Substitutions in a minibinder against a ribosomal subunit interface protein

The starting design is a helical minibinder of 63 residues that lies with its second and third helices against a mostly helical face of the target, a ribosomal subunit interface protein from Planctomycetia. All structures and binding effects described here are computed predictions, and none has been measured.

Target sequence: MQVKVSARHGHLGDDIQSQLKEKGEKLLHFFNRLTMIEVTVDLHKTPSGKLKVEILATAEHKHEFVATDEDGDVLTAFNKAVAHIKQQITHYKEKIQDHRRDPDHGGNNLRGGQ

Starting binder sequence: MYEIRRKIKRKLREKAEKEKSPVIVALILEFINRDFDDFDEFLEEAEFILSLFFDEELEDVLQ

Backbone model:
Amino acid sequence: MQVKVSARHGHLGDDIQSQLKEKGEKLLHFFNRLTMIEVTVDLHKTPSGKLKVEILATAEHKHEFVATDEDGDVLTAFNKAVAHIKQQITHYKEKIQDHRRDPDHGGNNLRGGQ
Amino acid sequence: MYEIRRKIKRKLREKAEKEKSPVIVALILEFINRDFDDFDEFLEEAEFILSLFFDEELEDVLQ
Repeated sequence: MQVKVSARHGHLGDDIQSQLKEKGEKLLHFFNRLTMIEVTVDLHKTPSGKLKVEILATAEHKHEFVATDEDGDVLTAFNKAVAHIKQQITHYKEKIQDHRRDPDHGGNNLRGGQ
Repeated sequence: MYEIRRKIKRKLREKAEKEKSPVIVALILEFINRDFDDFDEFLEEAEFILSLFFDEELEDVLQ
């Protein structure tokens, strides 16, 4: 199973669970180095009435990206957590690419390393 | 090609202006300001943003 969706302190409705699974599958589609997406929704609301969503994205060679966010709407909390994951993936790719980057590469398309 | 690039950036800038989540706004603005040598890579990144955060496809933006 590449995408897992689970809840703490309750059960997600079928519609929301299906939507979260679909969005997790989109994440795998766009980042083919990821091997698993685990989404956990904490249904025990914060004092401000928000729901927490945690995303664990596992990549090749067991590298992991983890992010958490919250919102009154679970799909919005998920989207915010995805944005954090994307930032981590981008920074990770830039660090790897910096090892081979030097001032004399005139065309980035020669490498294709993204 | 530069016209398609501008059209997509304009659409995403409009969405960023309406978006209330700062982390999503920052991600969109970073994309808009990044130089892409590979046009297909530009389109792929744009498609990710539109699909994941706005449930839209490139076709809908470009008509």

From the binder's second helix, Val23, Ile24 and Leu27 rest along the target stretch from Asn79 to Lys86, with Ser21 in the preceding loop touching target Lys80. On the third helix, Phe48 meets target Leu27, Phe30, Phe31 and Lys86, while Leu52 and Phe53 share target Val82. Binder Glu47 and Ser51 lie against target Phe30, and Ser51 also hydrogen-bonds to target Lys26. Salt bridges join binder Glu45 to target Lys86 and binder Asp55 to target Lys26.

Each candidate carries substitutions in the binder and is compared with the reference, the best design up to that point.

(1) V23E+I24G+E47Y+F48D scores far below the starting design. No reliable pose is found, so only the old contacts can guide interpretation. Aspartate puts a charge where binder Phe48 met a largely nonpolar patch, and glycine removes the side chain that covered target Asn79 and Lys80. Either could be costly, but the effects cannot be separated.

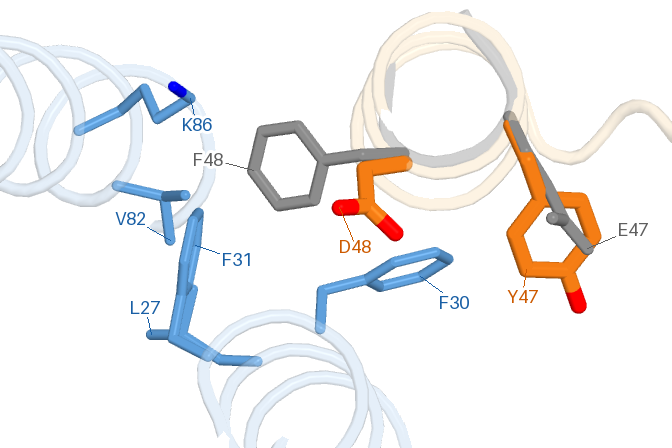
F48D and E47Y overlaid on the earlier pose near target Leu27, Phe30, Phe31 and Lys86, with old side chains gray, new ones orange and target residues blue. Throughout, dashed lines are the polar contacts of just the one model drawn; the discussion ignores those that don't recur across predictions.

(2) V23L+E44Q underperforms the reference in silico. Binder Leu23 retains target Ala83 and His84 but loses Lys80, and Gln44 only grazes target Phe30, as glutamate did. Binder Ser21 also leaves Lys80, and Phe48 loses target Leu27. The longer side chain at 23 may shift how the binder sits.

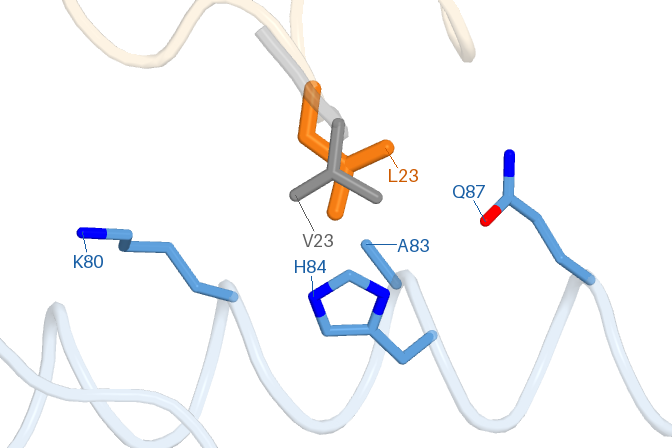
V23L beside target Lys80, Ala83, His84 and Gln87.

(3) D37T+F48L+S51M+F53V is expected to hurt binding severely, and the complex cannot be modelled with confidence. Binder Asp37 had no stable contact, but the other positions all engaged the target. Two aromatic rings give way to smaller aliphatic groups, and methionine lacks the hydroxyl that Ser51 offered target Lys26. Lost packing and hydrogen bonding are plausible causes.

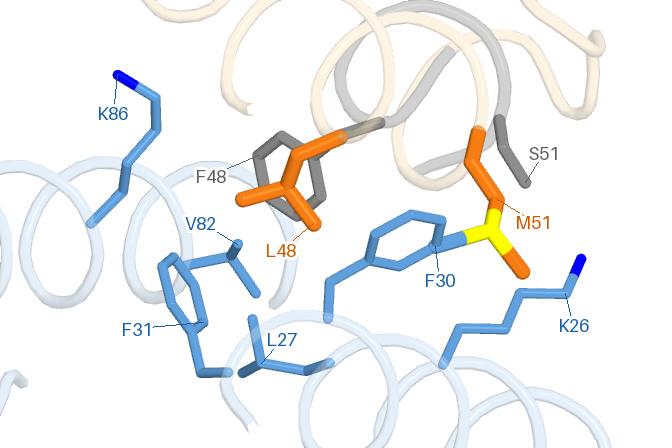
F48L and S51M near target Lys26, Leu27, Phe30 and Phe31.

(4) With E44I+F48Y, the candidate scores far below the reference. It has no dependable pose. Binder Glu44 hardly reached the target, so suspicion falls on position 48, where tyrosine adds a hydroxyl that may find neither room nor a partner near target Leu27, Phe30 and Phe31. A contribution from isoleucine is not excluded.

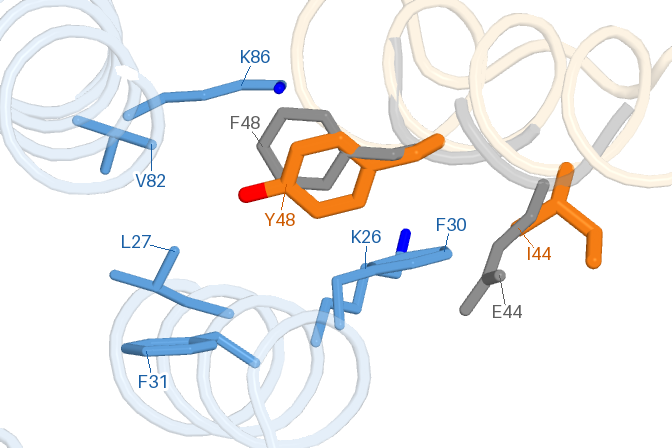
F48Y and E44I with target Leu27, Phe30, Phe31 and Lys86.

(5) I24Q+L52H underperforms by a wide margin in silico, leaving the binder's placement uncertain. Binder Ile24 had rested on target Asn79 and Lys80, and Leu52 on target Lys26 and Val82. Both replacements are more polar and probably less suited to covering the hydrocarbon portions of those residues.

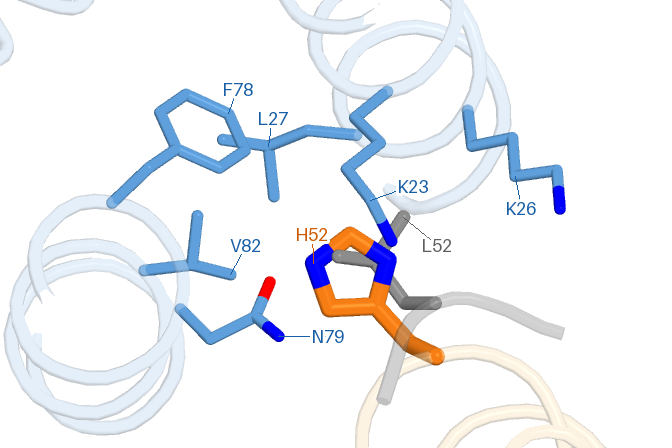
L52H among target Lys23, Lys26, Leu27, Phe78 and Val82.

(6) V23P+E44L is expected to help binding. Binder Pro23 keeps target Lys80 and His84 while giving up Ala83, and Leu44 remains at the fringe of target Phe30. No contact is gained, so the contacts do not explain the improvement. Proline often suits the first turn of a helix and may steady this one, while leucine removes a charge, but neither is tested alone. Both are carried forward in the new reference.

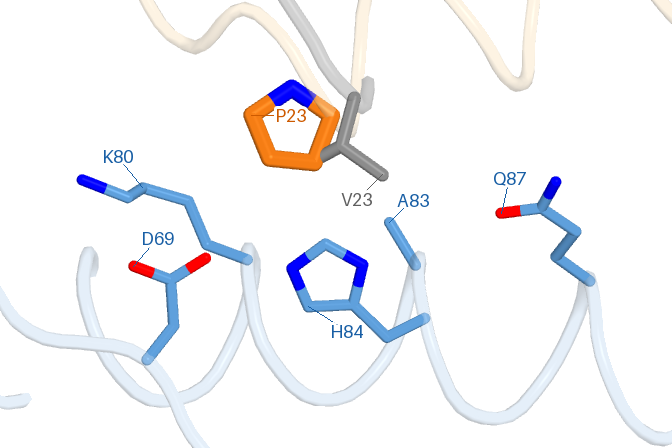
V23P near target Lys80, Ala83 and His84.

(7) E45D+E47Y+L52V+D55I scores below the new reference. Binder Asp45 preserves the salt bridge to target Lys86, and Tyr47 still lies on target Phe30. Val52 touches target Lys26 and Phe30 but loses Val82 and the backbone hydrogen bond to Lys23, and Ile55 cannot pair with Lys26. A new hydrogen bond from binder Glu41 to target Gln97 apparently does not compensate. Valine may be too short for this site.

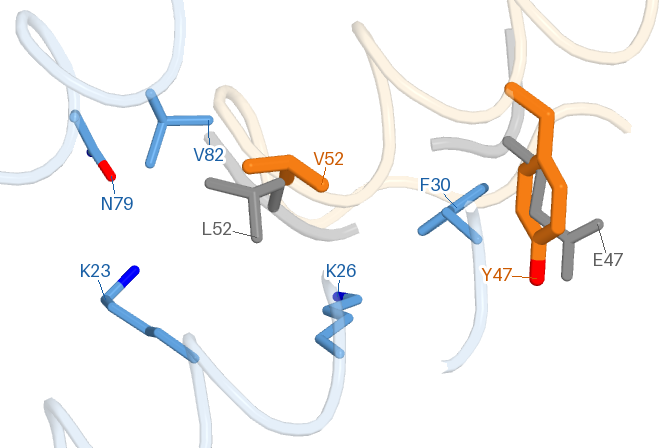
L52V and E47Y with target Lys23, Lys26, Phe30 and Val82.

(8) For L27K+E47D, the expected harm to binding is large. No trustworthy pose emerges. Binder Leu27 had packed against target Ala83 and Lys86, so a lysine there would bring positive charge close to another lysine. Aspartate at 47 also has less reach toward target Phe30. Either change could contribute.

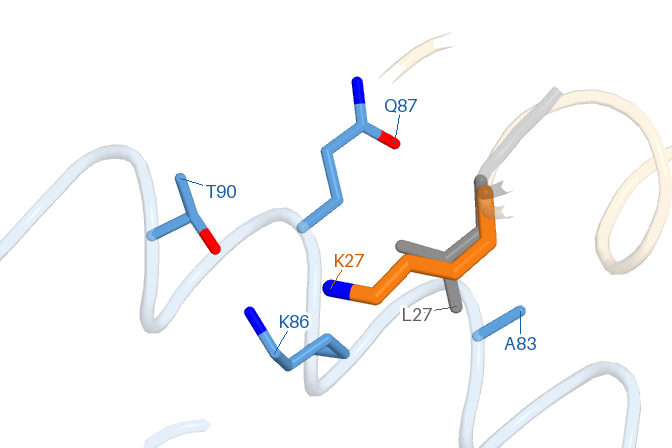
L27K superimposed on the earlier pose beside target Ala83, Lys86, Gln87 and Thr90.

(9) S51K+L52N falls far below the reference in score, and its binding mode is unresolved. Lysine replaces the binder serine that hydrogen-bonded to target Lys26, possibly turning an attraction into a repulsion. Asparagine at 52 also offers less nonpolar surface to target Val82 than leucine did.

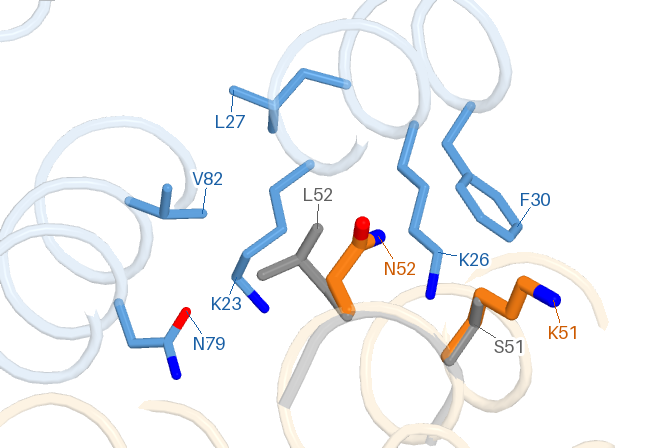
L52N and S51K placed on the earlier pose near target Lys23, Lys26, Phe30 and Val82.

(10) In silico, L27Y+F48I+L52D+F53W underperforms the reference. Binder Ile48 loses target Leu27, Phe30 and Phe31 and only brushes Lys86. Asp52 gains a salt bridge to target Lys26, but both it and Trp53 lose Val82, while Tyr27 trades target Ala83 for Gln87. Elsewhere, binder Glu30 gains hydrogen bonds to target Gln87 and His91, Glu45 replaces Glu47 on target Phe30, and Ser51 loses its backbone bond to Lys26. The new polar contacts seem unable to offset the lost hydrophobic packing.

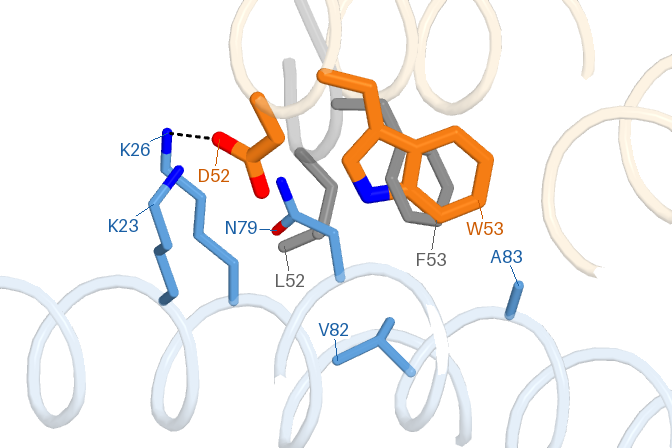
L52D and F53W facing target Lys26, Asn79, Val82 and Ala83.

(11) I24Y+R34A+F48M+F53V is expected to hurt binding greatly and yields no credible pose. Alanine removes the positive charge of binder Arg34 near target Lys86, which should be favorable in principle. Any benefit is probably outweighed by replacing both interface phenylalanines and crowding a bulky tyrosine against target Asn79 and Lys80.

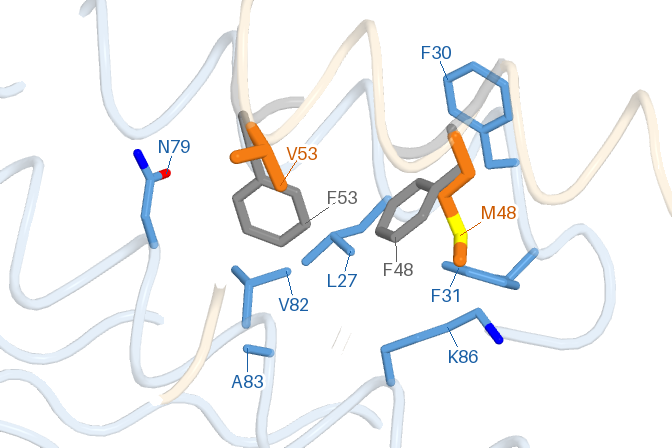
F48M and F53V overlaid on the earlier pose with target Leu27, Phe30, Phe31 and Val82.

(12) The candidate carrying L27F+R34W+L44I+E47D scores far below the reference. Its position on the target is uncertain. Large rings replace binder Leu27 and Arg34, both near target Lys86, and may crowd that region. On the third helix, isoleucine and aspartate are poorer helix formers than the residues they replace near target Phe30. No single cause can be identified.

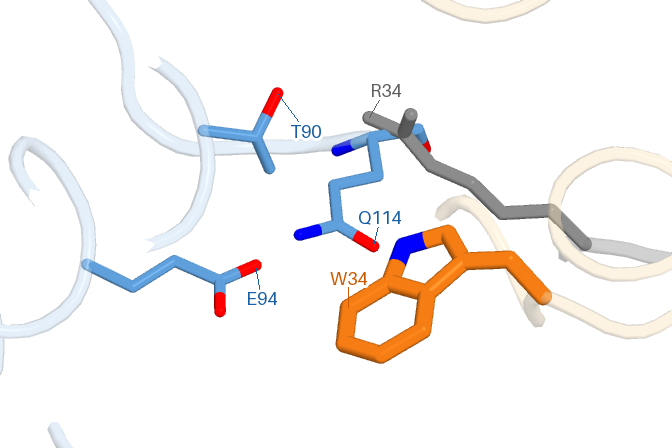
R34W with target Thr90, Glu94 and Gln114.

(13) L27S+I32V+L44E+L52F underperforms heavily in silico. Binder Ser27 hydrogen-bonds to target Lys86 but no longer packs on it or Ala83. Val32 stays off the interface, and Glu44 is marginal. Phe52 spreads over target Lys23, Lys26, Leu27, Phe30, Phe78 and Val82, and its backbone bond moves to Asn79. Binder Glu30, Phe48 and Ile49 gain contacts, but Ser51 loses target Phe30 and its backbone bond to Lys26, and Asp55 loses its salt bridge. This suggests a shifted binder, perhaps because serine gives less support than leucine at 27.

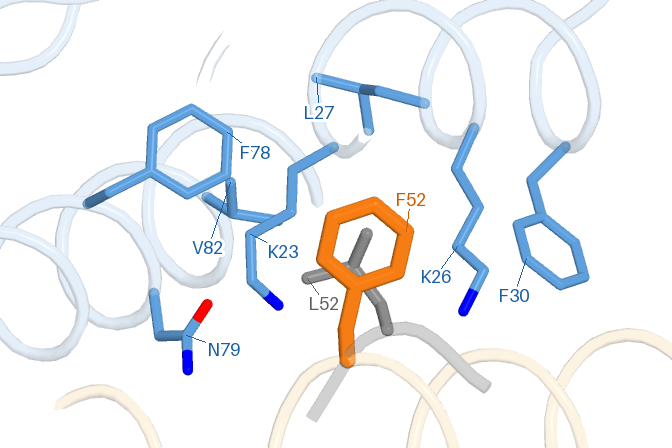
L52F surrounded by target Lys23, Lys26, Leu27, Phe30, Phe78 and Val82.

(14) A large penalty in score accompanies I24V+E47D+L52R+D55N, which cannot be docked reliably. Arginine at binder position 52 brings positive charge between target Lys23 and Lys26, just as Asn55 withdraws the charge that paired with Lys26. Repulsion is a reasonable inference, and the shorter side chains at 24 and 47 may also reduce packing.

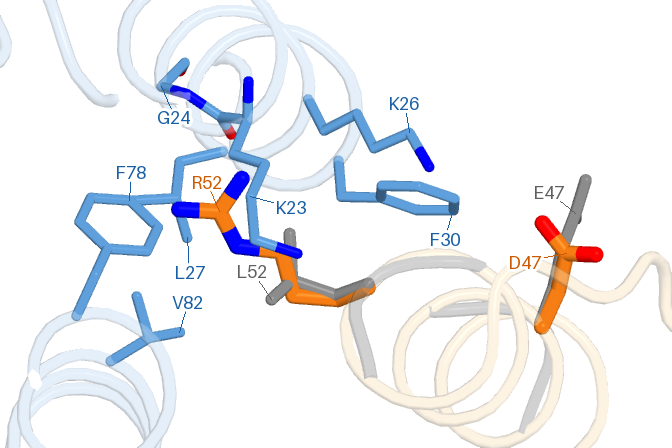
L52R and E47D superimposed on the earlier pose near target Lys23, Lys26, Leu27 and Phe30.

(15) Y2N+E41D+L52F+Q63N outperforms the reference in silico. Binder positions 2, 41 and 63 make no lasting target contact before or after. Phe52 keeps leucine's contacts with target Lys26 and Val82 and the backbone hydrogen bond to Lys23, and adds packing on Lys23, Leu27 and Phe78, although binder Asp55 loses its salt bridge. Fuller occupation of this pocket is the likeliest explanation, but it is not isolated, and candidate 13 shows that Phe52 does not guarantee a gain. All four substitutions pass into the new reference.

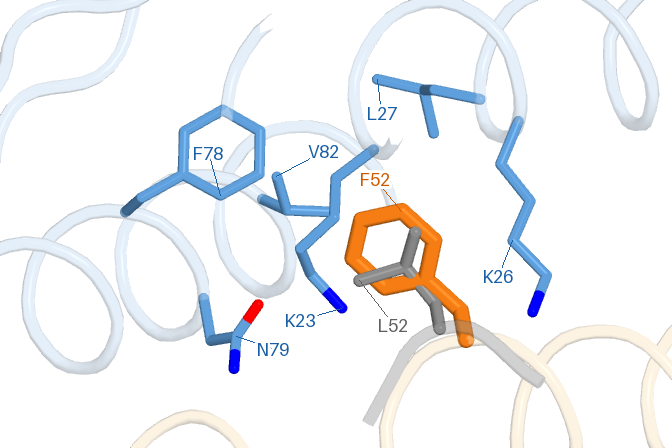
L52F with target Lys23, Lys26, Leu27, Phe78 and Val82.

(16) R34E+F53L scores far below this reference. Binder Glu34 removes the like-charge pairing with target Lys86 but forms no contact of its own. Leu53 retains only target Asn79, losing Val82 and Ala83. Binder Glu30 exchanges an unfavorable approach to target Glu94 for a hydrogen bond to Gln87, while Glu45 loses its packing on Lys86. The charge pairings look better, so the missing ring at 53 is the more probable cause.

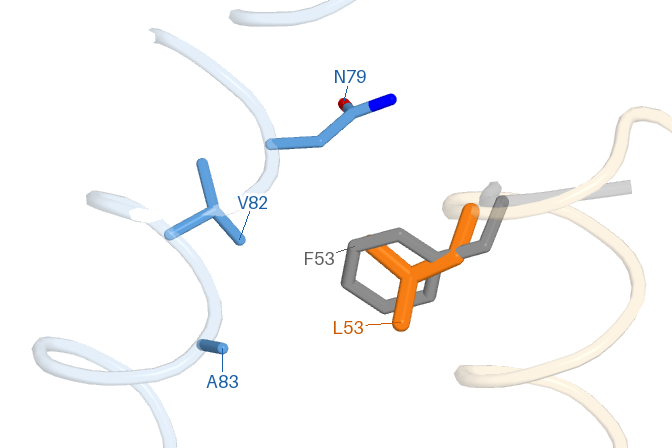
F53L opposite target Asn79, Val82 and Ala83.

(17) F48K+D55N is expected to hurt binding badly, and no pose is predicted with confidence. Binder Asp55 now has only a glancing contact with target Lys26, so its replacement probably matters little. Lysine at 48 removes the ring from target Leu27, Phe30 and Phe31 and places a positive charge near Lys86, which more plausibly accounts for the loss.

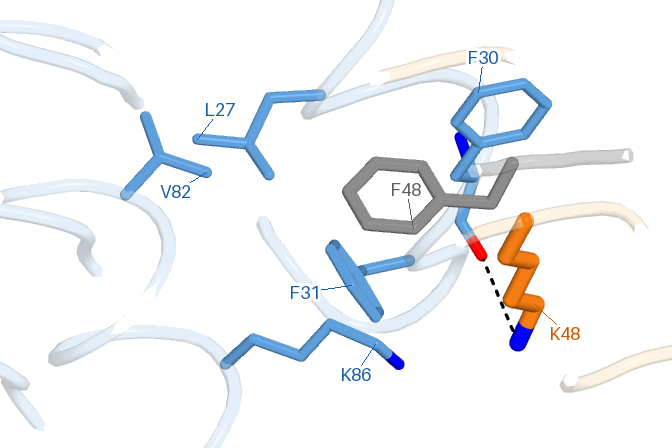
F48K near target Leu27, Phe30, Phe31 and Lys86.

The best design overall is candidate 15, which differs from the start by Y2N+V23P+E41D+E44L+L52F+Q63N. It scores far above the starting design, and its interface is predicted with confidence.

Final binder sequence: MNEIRRKIKRKLREKAEKEKSPPIVALILEFINRDFDDFDDFLLEAEFILSFFFDEELEDVLN

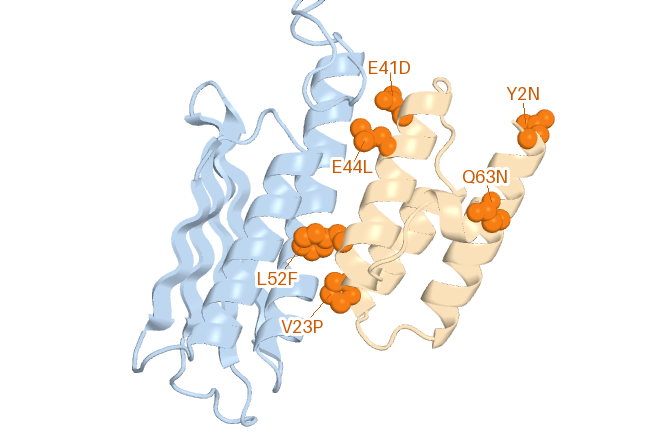
The whole final complex, with the target pale blue, the binder pale orange and side chains that differ from the start shown as orange spheres.

For this target, the predictions favor an aromatic core on the binder's third helix: Phe48 against target Leu27, Phe30 and Phe31, Phe52 reaching target Leu27, Phe78 and Val82, and Phe53 over target Asn79, Val82 and Ala83. Every candidate that replaces Phe48 or Phe53 scores lower, though always with other substitutions present. On the second helix, the preferred side chains are nonpolar and modest in size, with Pro23 against target Lys80 and His84, Ile24 against Asn79, and Leu27 against Ala83 and Lys86.

Around this core, the best model keeps a small hydrogen-bonding residue, Ser51, at target Lys26 and an acidic one, Glu45, at target Lys86, with Glu47 resting on target Phe30. The salt bridge from binder Asp55 appears dispensable. The predictions argue against placing positive charge at binder positions 27, 48, 51 or 52, near the target's lysines, against shrinking the core side chains, and against trading hydrophobic packing for additional polar contacts.